Substitutions in a nanobody against a mycobacterial TOBE domain protein

The target is a TOBE domain protein from Mycobacterium: MAGFIGSPAMNLFTLPLVDSAVSLGDWPVAVPREIAGAAGEVVVGVRPEHFEVGGLGVEMEVDVVEELGADAYLYGRITGSGKVIDAPIVARADGRNPPARGSRVRLHPEPGHVHFFGVDGRRLC

The starting nanobody, numbered sequentially along the chain, is: QVQLVESGGGLVQAGGSLRLSCAASGSISNALMIGWYRQAPGKQRELVAAILKGGRTQYADSVKGRFTLSRDNAKNTVYLQMNSLKPEDTAVYYCNVLLSRDYWGQGTQVTVSS

This is the structural model for those sequences.
């Protein structure tokens, strides 16, 4: 039986650092104090399974839904207010009643599951 | 340094209401976000309600229309009014405030009996 042997890659967003936070669309994400004094931009990484999909967070328009039984993967773009990102996004959702293609959902990163990198590729934490 | 203390949890029958309070030891008027999370046994912690800077509120789909988040900046207190409670709302509820960093409360237990 062929099984699923991989998952979508981590989402990466290059975002301006303002007042110890970055904004994913209109959703604030805290940046650890250890790197709050870094350069003007940071790269924020969030794995698809570490977004919470629901009514909270940045708005995403769903372009494709890949249903894998108990899980579904949503592929789309961040929409709504804010001009800091216009990038593809992938998130895992409940596969039993996934959002429909063409719909809009909100999602936010789980606390403690956000990764930070410099724009030069160095991991910041 | 800000400390958050939740209160107002308890045991309630399905269909009932509770109001949770989160008292902050310092000013929260400049918070980037204030929210309530919950965690049921064996489940991941989930955000249920948030107030963003500027006052806009958002709610998880599972609680929209039943829960109302509000705050009183003069008292440095955040409230979560929970109506039409269901057994599925049973969890420990945590207050979270994002200022220069995330601050978390110790949590308050909410138990909804059928």
């Amino acid at each position: 039986m062929a099984g699923f042997i991989g998952s979508p890659a981590m989402n990466l967003f290059t975002l301006p650092l303002v007042d110890s936070a970055v904004s994913l669309g209109d959703w604030p994400v805290a940046v650890p104090r250890e790197i709050a004094g870094a350069a003007g931009e940071v790269v924020v990484g969030v794995r698809p399974e570490h977004f919470e999909v629901g009514g909270l967070g940045v708005e995403m328009e769903v372009d494709v839904v890949e249903e894998l039984g108990a899980d579904a993967y949503l592929y789309g773009r961040i929409t709504g207010s804010g001009k800091v990102i216009d990038a593809p996004i992938v998130a895992r959702a409940d596969g039993r009643n996934p959002p429909a293609r063409g719909s809009r959902v909100r999602l936010h990163p789980e606390p403690g599951h956000v990764h930070f990198f410099g724009v030069d590729g160095r991991r910041l934490c | 340094q800000v400390q958050l203390v939740e209160s107002g949890g308890g045991l309630v029958q399905a269909g009932g209401s509770l109001r949770l309070s989160c008292a902050a030891s310092g000013s929260i008027s400049n918070a980037l976000m204030i929210g309530w999370y919950r965690q049921a046994p064996g489940k991941q912690r989930e955000l249920v309600a948030a107030i963003l800077k500027g006052g806009r509120t958002q709610y998880a789909d599972s609680v929209k229309g039943r829960f109302t988040l509000s705050r009183d900046n003069a008292k440095n207190t955040v409230y979560l009014q929970m109506n039409s409670l269901k057994p599925e709302d049973t969890a420990v509820y945590y207050c979270n405030v994002l200022l220069s960093r995330d601050y978390w409360g110790q949590g308050t237990q909410v138990t909804v009996s059928s």

All structures and outcomes here are computed, so statements about binding describe predicted interfaces that no experiment has tested.

The first variant is Ala50Ile/Ser100Met/Asp102Ser. Ala50 in CDR2 grazes target Trp27 and Leu56, while Ser100 and Asp102 in CDR3 just reach target Ser20 and Ala30, respectively. This form is predicted to grip the target less tightly than the starting design, which remains the incumbent. It has no reliable pose, so crowding by the branched isoleucine is only a guess.

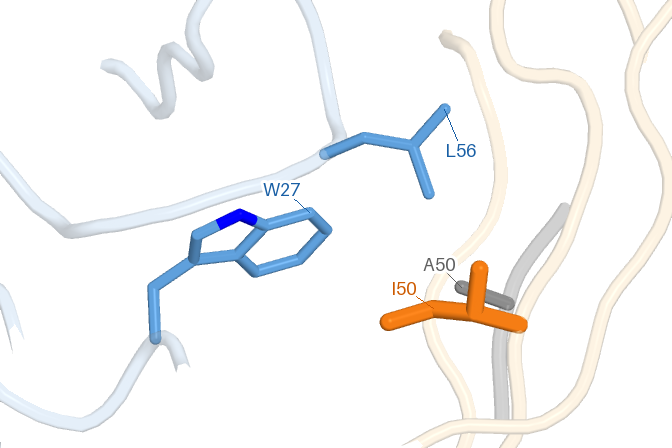
Ala50Ile is shown with the old side chain gray, the new one orange, and target Trp27 and Leu56 blue. Throughout, dashed lines are the polar contacts of just the one model drawn; the description keeps to bonds found in a majority of the models.

Met33Val/Ala50Leu/Gln58Leu changes the same alanine, along with Met33 in CDR1, which rests on target Trp27 and Pro28, and Gln58 in CDR2, which lies against target Leu56 and Arg106 and hydrogen bonds to the Gly57 backbone. This variant is expected to bind far less strongly. It cannot be placed with confidence; added bulk at 50 and the loss of a polar side chain at 58 may both contribute.

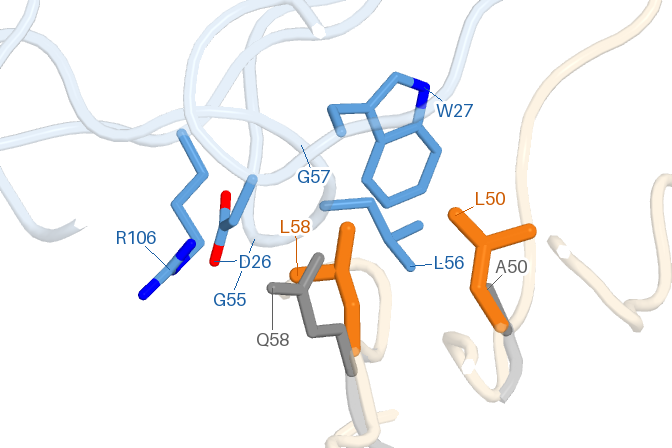
Gln58Leu and Ala50Leu are laid onto the incumbent's pose near target Trp27, Leu56, Gly57 and Arg106.

Gln58Arg/Leu98Phe replaces that glutamine and Leu98 in CDR3, which sits against target Pro28 and Ala30. Under these substitutions, predicted affinity drops sharply. Again no dependable pose emerges. An arginine at 58 might be repelled by target Arg106, but its effect cannot be separated from the phenylalanine's.

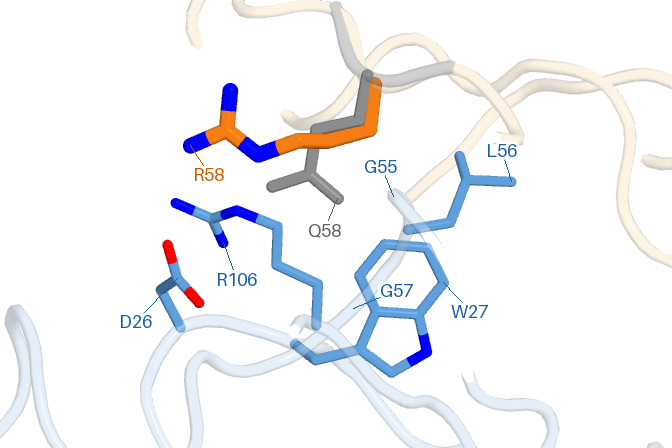
Gln58Arg is laid onto the incumbent's pose near target Leu56, Gly57 and Arg106.

Arg56Lys alters the CDR2 residue that forms a salt bridge with target Asp26. The thing to know about this substitution is that it strengthens the modelled interaction, making this variant the incumbent. Lysine keeps the bridge and also comes near the positive charge of target Arg106. Its slimmer tip may fit better, though the contacts do not explain the gain.

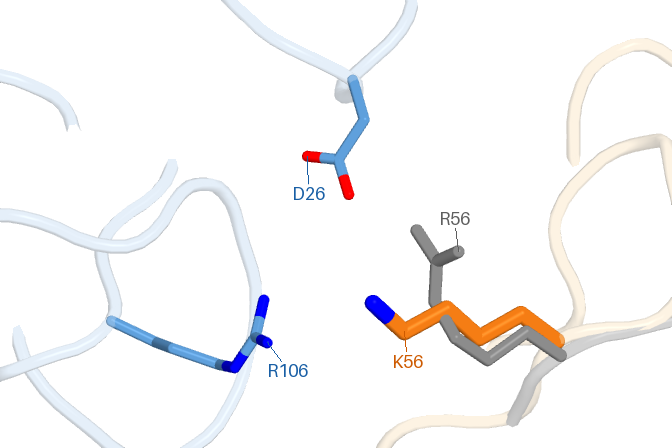
Arg56Lys is shown with target Asp26 and Arg106.

Met33Arg/Leu98Val replaces the methionine, now resting on target Trp27, and the leucine against target Pro28 and Ala30. With this pair, the binder is predicted to bind more tightly, and both substitutions are carried forward. Binder Arg33 stays on the tryptophan, Val98 only brushes target Ala30, and binder Gln58 leaves target Arg106. Arginine can lay its charged group over an aromatic ring, a plausible benefit, although neither change is tested alone.

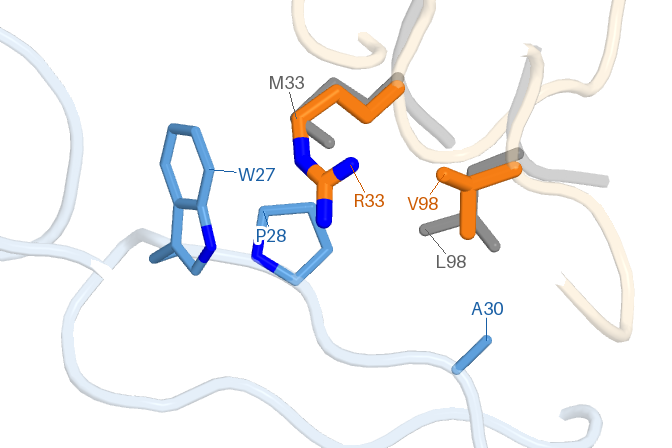
Met33Arg and Leu98Val are shown with target Trp27, Pro28 and Ala30.

Leu52Val shortens a CDR2 side chain that covers target Trp27 and Pro28. This variant's computed binding is about on par with that of the incumbent, which stays. Valine reaches both residues, so a smaller hydrophobic group seems sufficient. Binder Leu32 loses target Ala30, and Lys56 loses both its bridge to target Asp26 and its unfavorable approach to Arg106, changes that may partly cancel.

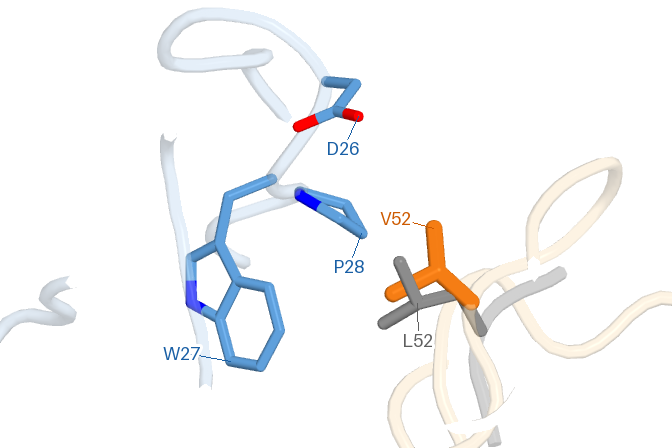
Leu52Val is shown with target Asp26, Trp27 and Pro28.

Arg33Tyr/Leu52Pro replaces the arginine and leucine that lean on target Trp27. This form is predicted to grip the target much less tightly. Both new residues keep their predecessors' partners and binder Gln58 regains target Arg106, but Lys56 loses its salt bridge. Leu52Val tolerated that loss, so the missing charge at 33 or proline's constraint on the CDR2 backbone is a likelier cause.

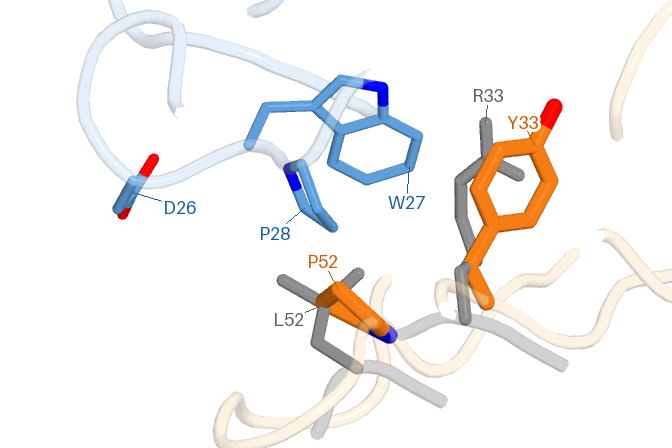
Leu52Pro and Arg33Tyr are shown with target Asp26, Trp27 and Pro28.

Arg33Lys/Ser100Thr makes conservative changes to the arginine on target Trp27 and to Ser100, which now skims target Ala30, Val31 and Pro32. The variant is expected to bind less strongly. Lysine still meets the tryptophan, and threonine skims only the alanine and valine. Lysine's lack of a flat guanidinium group may matter, but the threonine could equally be responsible.

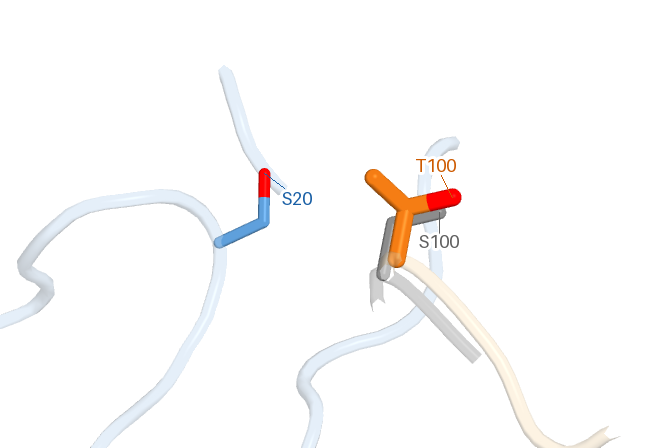
Ser100Thr is shown with target Ser20.

Lys56Arg/Gln58Asn/Ser100Thr changes that serine, the lysine paired with target Asp26, and Gln58, which now touches target Trp27 and Leu56 while bonding to the Gly57 backbone. Under this combination, computed affinity falls steeply. Arg56 keeps the salt bridge, but the shorter Asn58 retains only target Leu56. New hydrogen bonds, from binder Tyr37 to target His108 and from the binder's Leu47 backbone to target Glu52, apparently do not compensate.

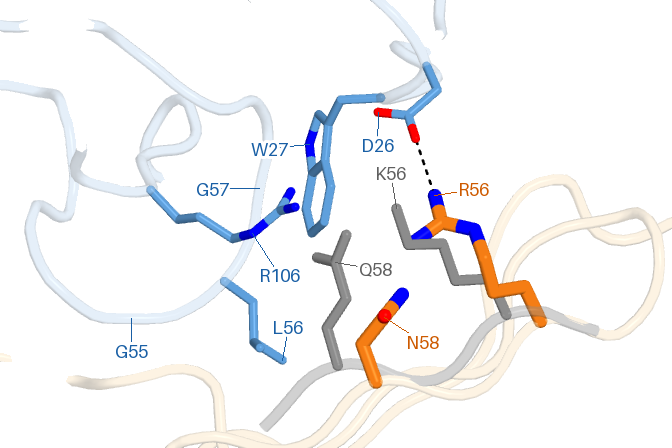
Gln58Asn and Lys56Arg are shown with target Asp26, Trp27, Leu56 and Gly57.

Gln58Asn/Ser100Thr replaces the same glutamine and serine but leaves Lys56 in place. The point about this pair is that it weakens the predicted interaction. Asn58 touches target Leu56 and bonds to the backbone of Gly55 instead of Gly57, while binder Leu52 moves from target Trp27 to Leu56. The loss is milder than with Lys56Arg included, which again suggests that lysine suits position 56.

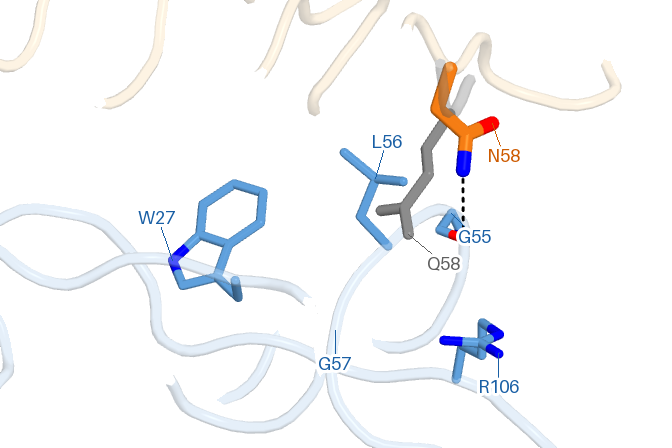
Gln58Asn is shown with target Trp27, Gly55, Leu56 and Gly57.

Gln58Ala/Arg101Pro removes the amide that bonds to target Gly57 and replaces a CDR3 arginine in light contact with target Ala30. With these changes, the modelled binder appears to bind less tightly. Ala58 keeps only target Leu56, and Pro101 makes no lasting contact. The reduced contact at 58 or a stiffer CDR3 could account for it.

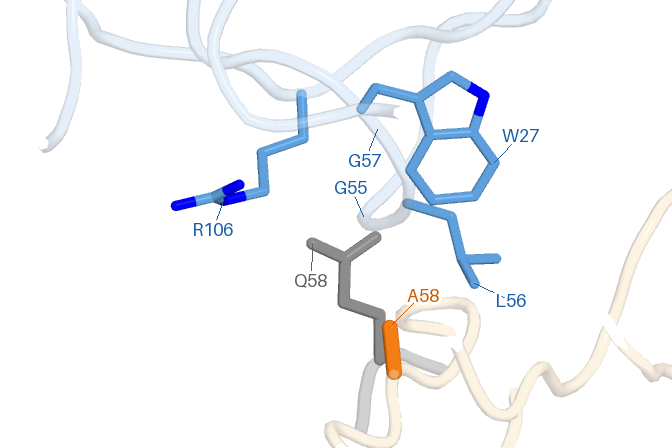
Gln58Ala is shown with target Trp27, Leu56 and Gly57.

Arg33Tyr/Tyr59His changes the arginine on target Trp27 and a CDR2 tyrosine that brushes target Gly55 and Leu56. Predicted binding for this variant is far weaker than the incumbent's. The contacts are essentially unchanged and offer no explanation. Tyr33 has now appeared in two large losses, which makes it suspect without isolating it.

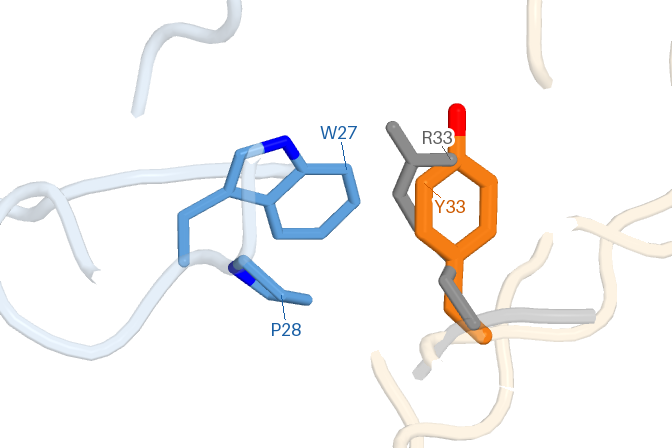
Arg33Tyr is shown with target Trp27 and Pro28.

Leu52Tyr/Val98Ile/Ser100Arg enlarges the leucine over target Trp27 and Pro28 and two CDR3 residues that just reach target Ala30. This form is computed to grip the target far less tightly. Tyr52 keeps the leucine's partners and Ile98 settles against the alanine, but Arg100 approaches the target's own Arg33, where repulsion is likely. Binder Leu32 also loses target Ala21 and Ala30, and Gln58 its hydrogen bond, perhaps because of the extra bulk.

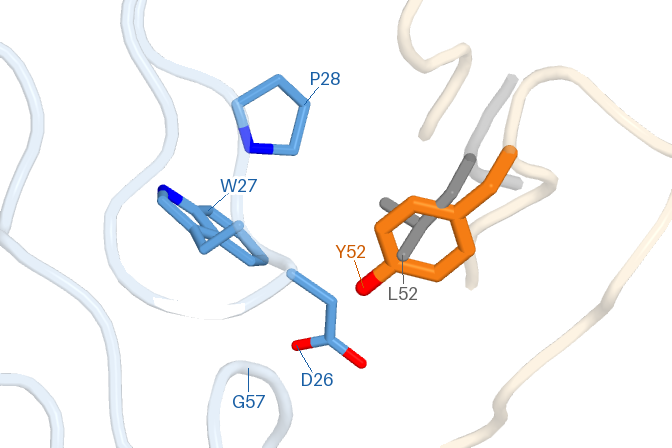
Leu52Tyr is shown with target Asp26, Trp27, Pro28 and Gly57.

Arg33Lys/Arg101Ser replaces the binder arginines that rest on target Trp27 and graze target Ala30. The variant is expected to bind less strongly. Yet Lys33 touches target Trp27 and Pro28, and Ser101 hydrogen bonds to target Arg33, so the contacts do not explain the decline. Both Lys33 variants lose ground, hinting that positive charge alone is not enough there.

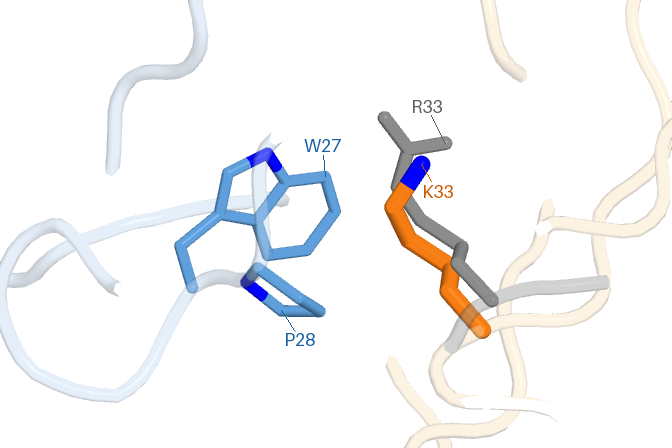
Arg33Lys is shown with target Trp27 and Pro28.

Ala50Asn puts a larger, polar side chain where alanine lightly meets target Trp27 and Leu56. Under this substitution, predicted affinity goes down. Asparagine engages them no more closely, and although contacts form elsewhere, binder Leu52 loses target Trp27 and Gln58 loses its bond to target Gly57. This isolated change suggests that anything larger than alanine here unsettles its neighbors.

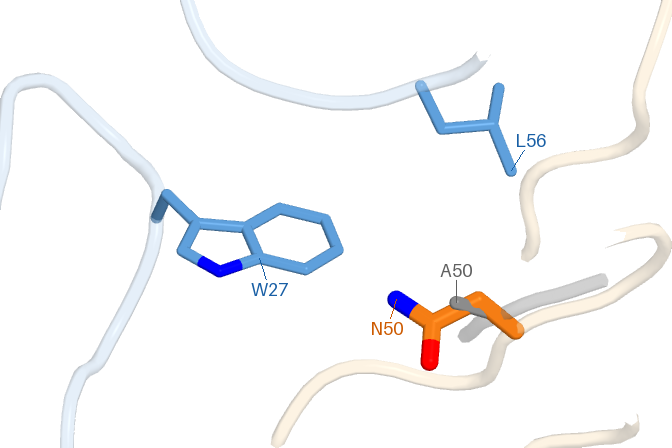
Ala50Asn is shown with target Trp27 and Leu56.

Arg33Glu/Leu52Ser reverses the charge over target Trp27 and swaps the leucine on target Trp27 and Pro28 for a small polar residue. What matters about this pair is that it greatly weakens the modelled interaction. No trustworthy pose results. Glutamate may be unwelcome near the ring face and target Asp26, and serine offers little nonpolar surface.

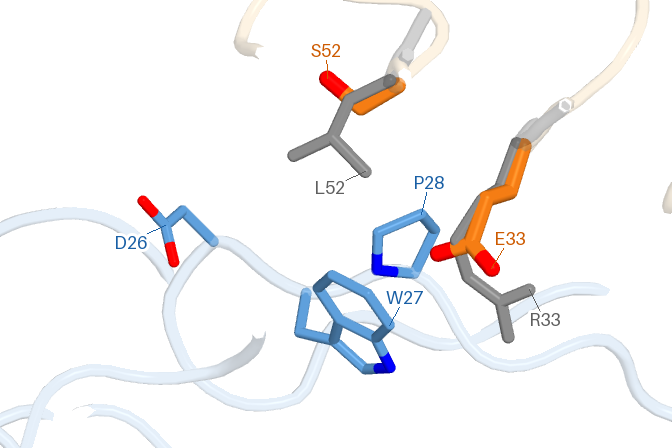
Leu52Ser and Arg33Glu are laid onto the incumbent's pose near target Asp26, Trp27 and Pro28.

Leu52Val/Gln58Gly/Val98Tyr trims that leucine, removes the side chain that reaches target Trp27, Leu56 and Gly57, and enlarges the valine that grazes target Ala30. With these substitutions, the binder is predicted to bind more tightly and becomes the incumbent. The pose shifts, and Tyr98 lies along target Val29 and Ala30, hydrogen bonding to the latter's backbone. Val52 keeps target Pro28, Gly58 makes only glancing contact, Lys56 gains packing against target Asp26 and Leu56, and the binder's Leu47 backbone bonds to target Glu52. Since Leu52Val alone was about neutral, the gain probably involves the other changes, with tyrosine perhaps anchoring CDR3 while glycine lets CDR2 resettle.

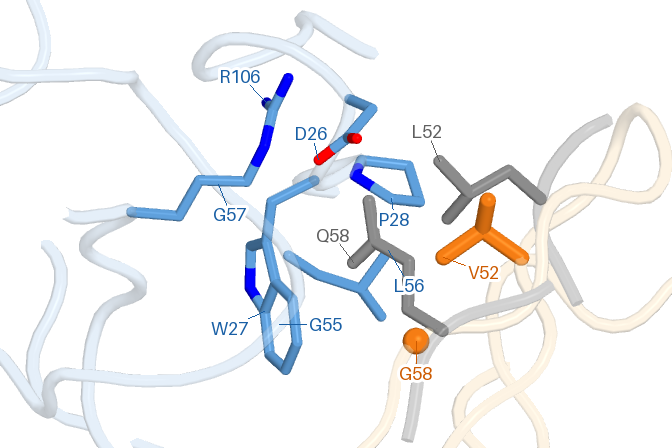
Gln58Gly and Leu52Val are shown with target Trp27, Pro28, Gly55 and Leu56.

Val52Asp/Gly58Val/Tyr98Ile replaces the valine on target Pro28, the glycine beside target Gly55 and Leu56, and the tyrosine on target Val29 and Ala30. This variant's computed binding is far weaker than the incumbent's. It finds no convincing placement, and each change offers a possible cause: a charge against proline, a branched side chain where there was none, and the loss of tyrosine's ring and hydroxyl.

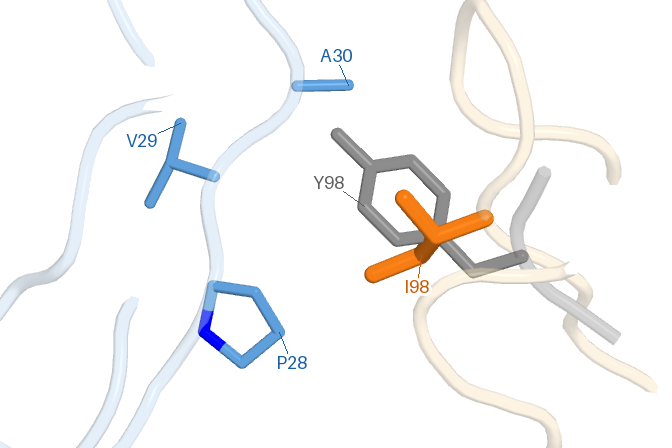
Tyr98Ile is shown with target Pro28, Val29 and Ala30.

Val52Ala/Asp102Gly shrinks the valine on target Pro28 and a CDR3 aspartate that skims target Pro111 and Gly112. This form is predicted to grip the target much less tightly. Its pose is too uncertain to read. Alanine may be too short to cover target Pro28, or glycine may loosen CDR3.

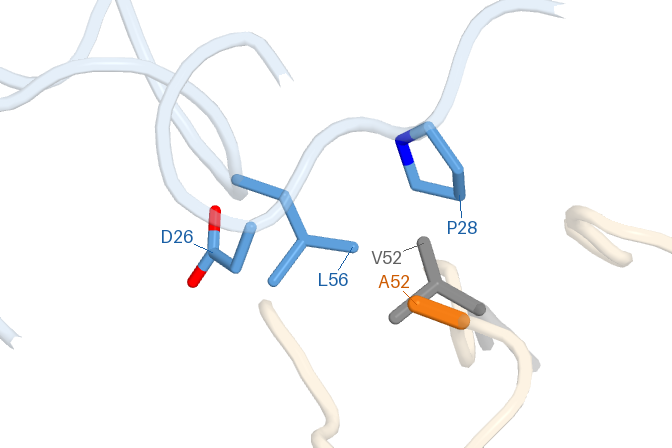
Val52Ala is shown with target Asp26, Pro28 and Leu56.

The best design overall is Met33Arg/Leu52Val/Arg56Lys/Gln58Gly/Leu98Tyr, which has a confidently modelled interface and is predicted to bind far better than the start.

Its sequence is: QVQLVESGGGLVQAGGSLRLSCAASGSISNALRIGWYRQAPGKQRELVAAIVKGGKTGYADSVKGRFTLSRDNAKNTVYLQMNSLKPEDTAVYYCNVYLSRDYWGQGTQVTVSS

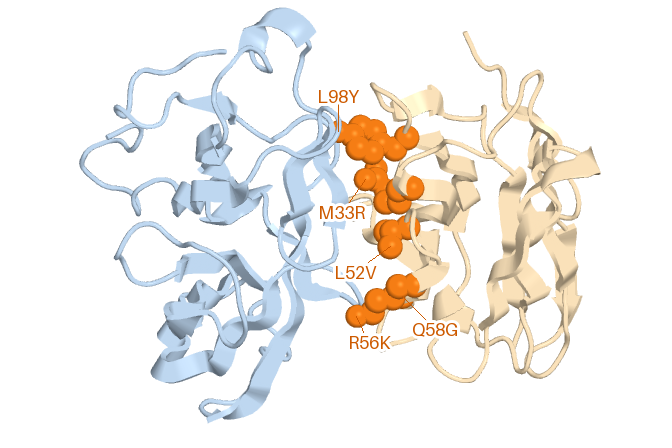
The final complex is shown with the target pale blue, the binder pale orange, and side chains that differ from the start as orange spheres.

The predictions favor a binder that covers the target strand from Trp27 to Ala30. That means arginine at 33 on target Trp27, leucine at 32 on Pro28 and Ala30, a medium aliphatic residue such as valine or leucine at 52 on Pro28, and tyrosine at 98 to pack along the strand and bond to its backbone. Lysine is preferred to arginine at 56, beside target Asp26, and is the only gain traced to a single substitution. Binder Arg33, Gly58 and Tyr98 are supported only in combination. The framework completes the interface, with Tyr37 and Trp104 on target Pro111 and Leu47 on target Trp27 and His108, while the backbones of binder Leu47 and Tyr59 bond to target Glu52 and Gly55.

The predictions disfavor enlarging binder Ala50. With less certainty, because the substitutions came in groups, they also disfavor polar, aromatic, very small or proline residues at 52, lysine, tyrosine, valine or glutamate at 33, and a positive charge at 100 near target Arg33. At 58, every replacement for glutamine fares worse except glycine, which is favored in the company of Val52 and Tyr98.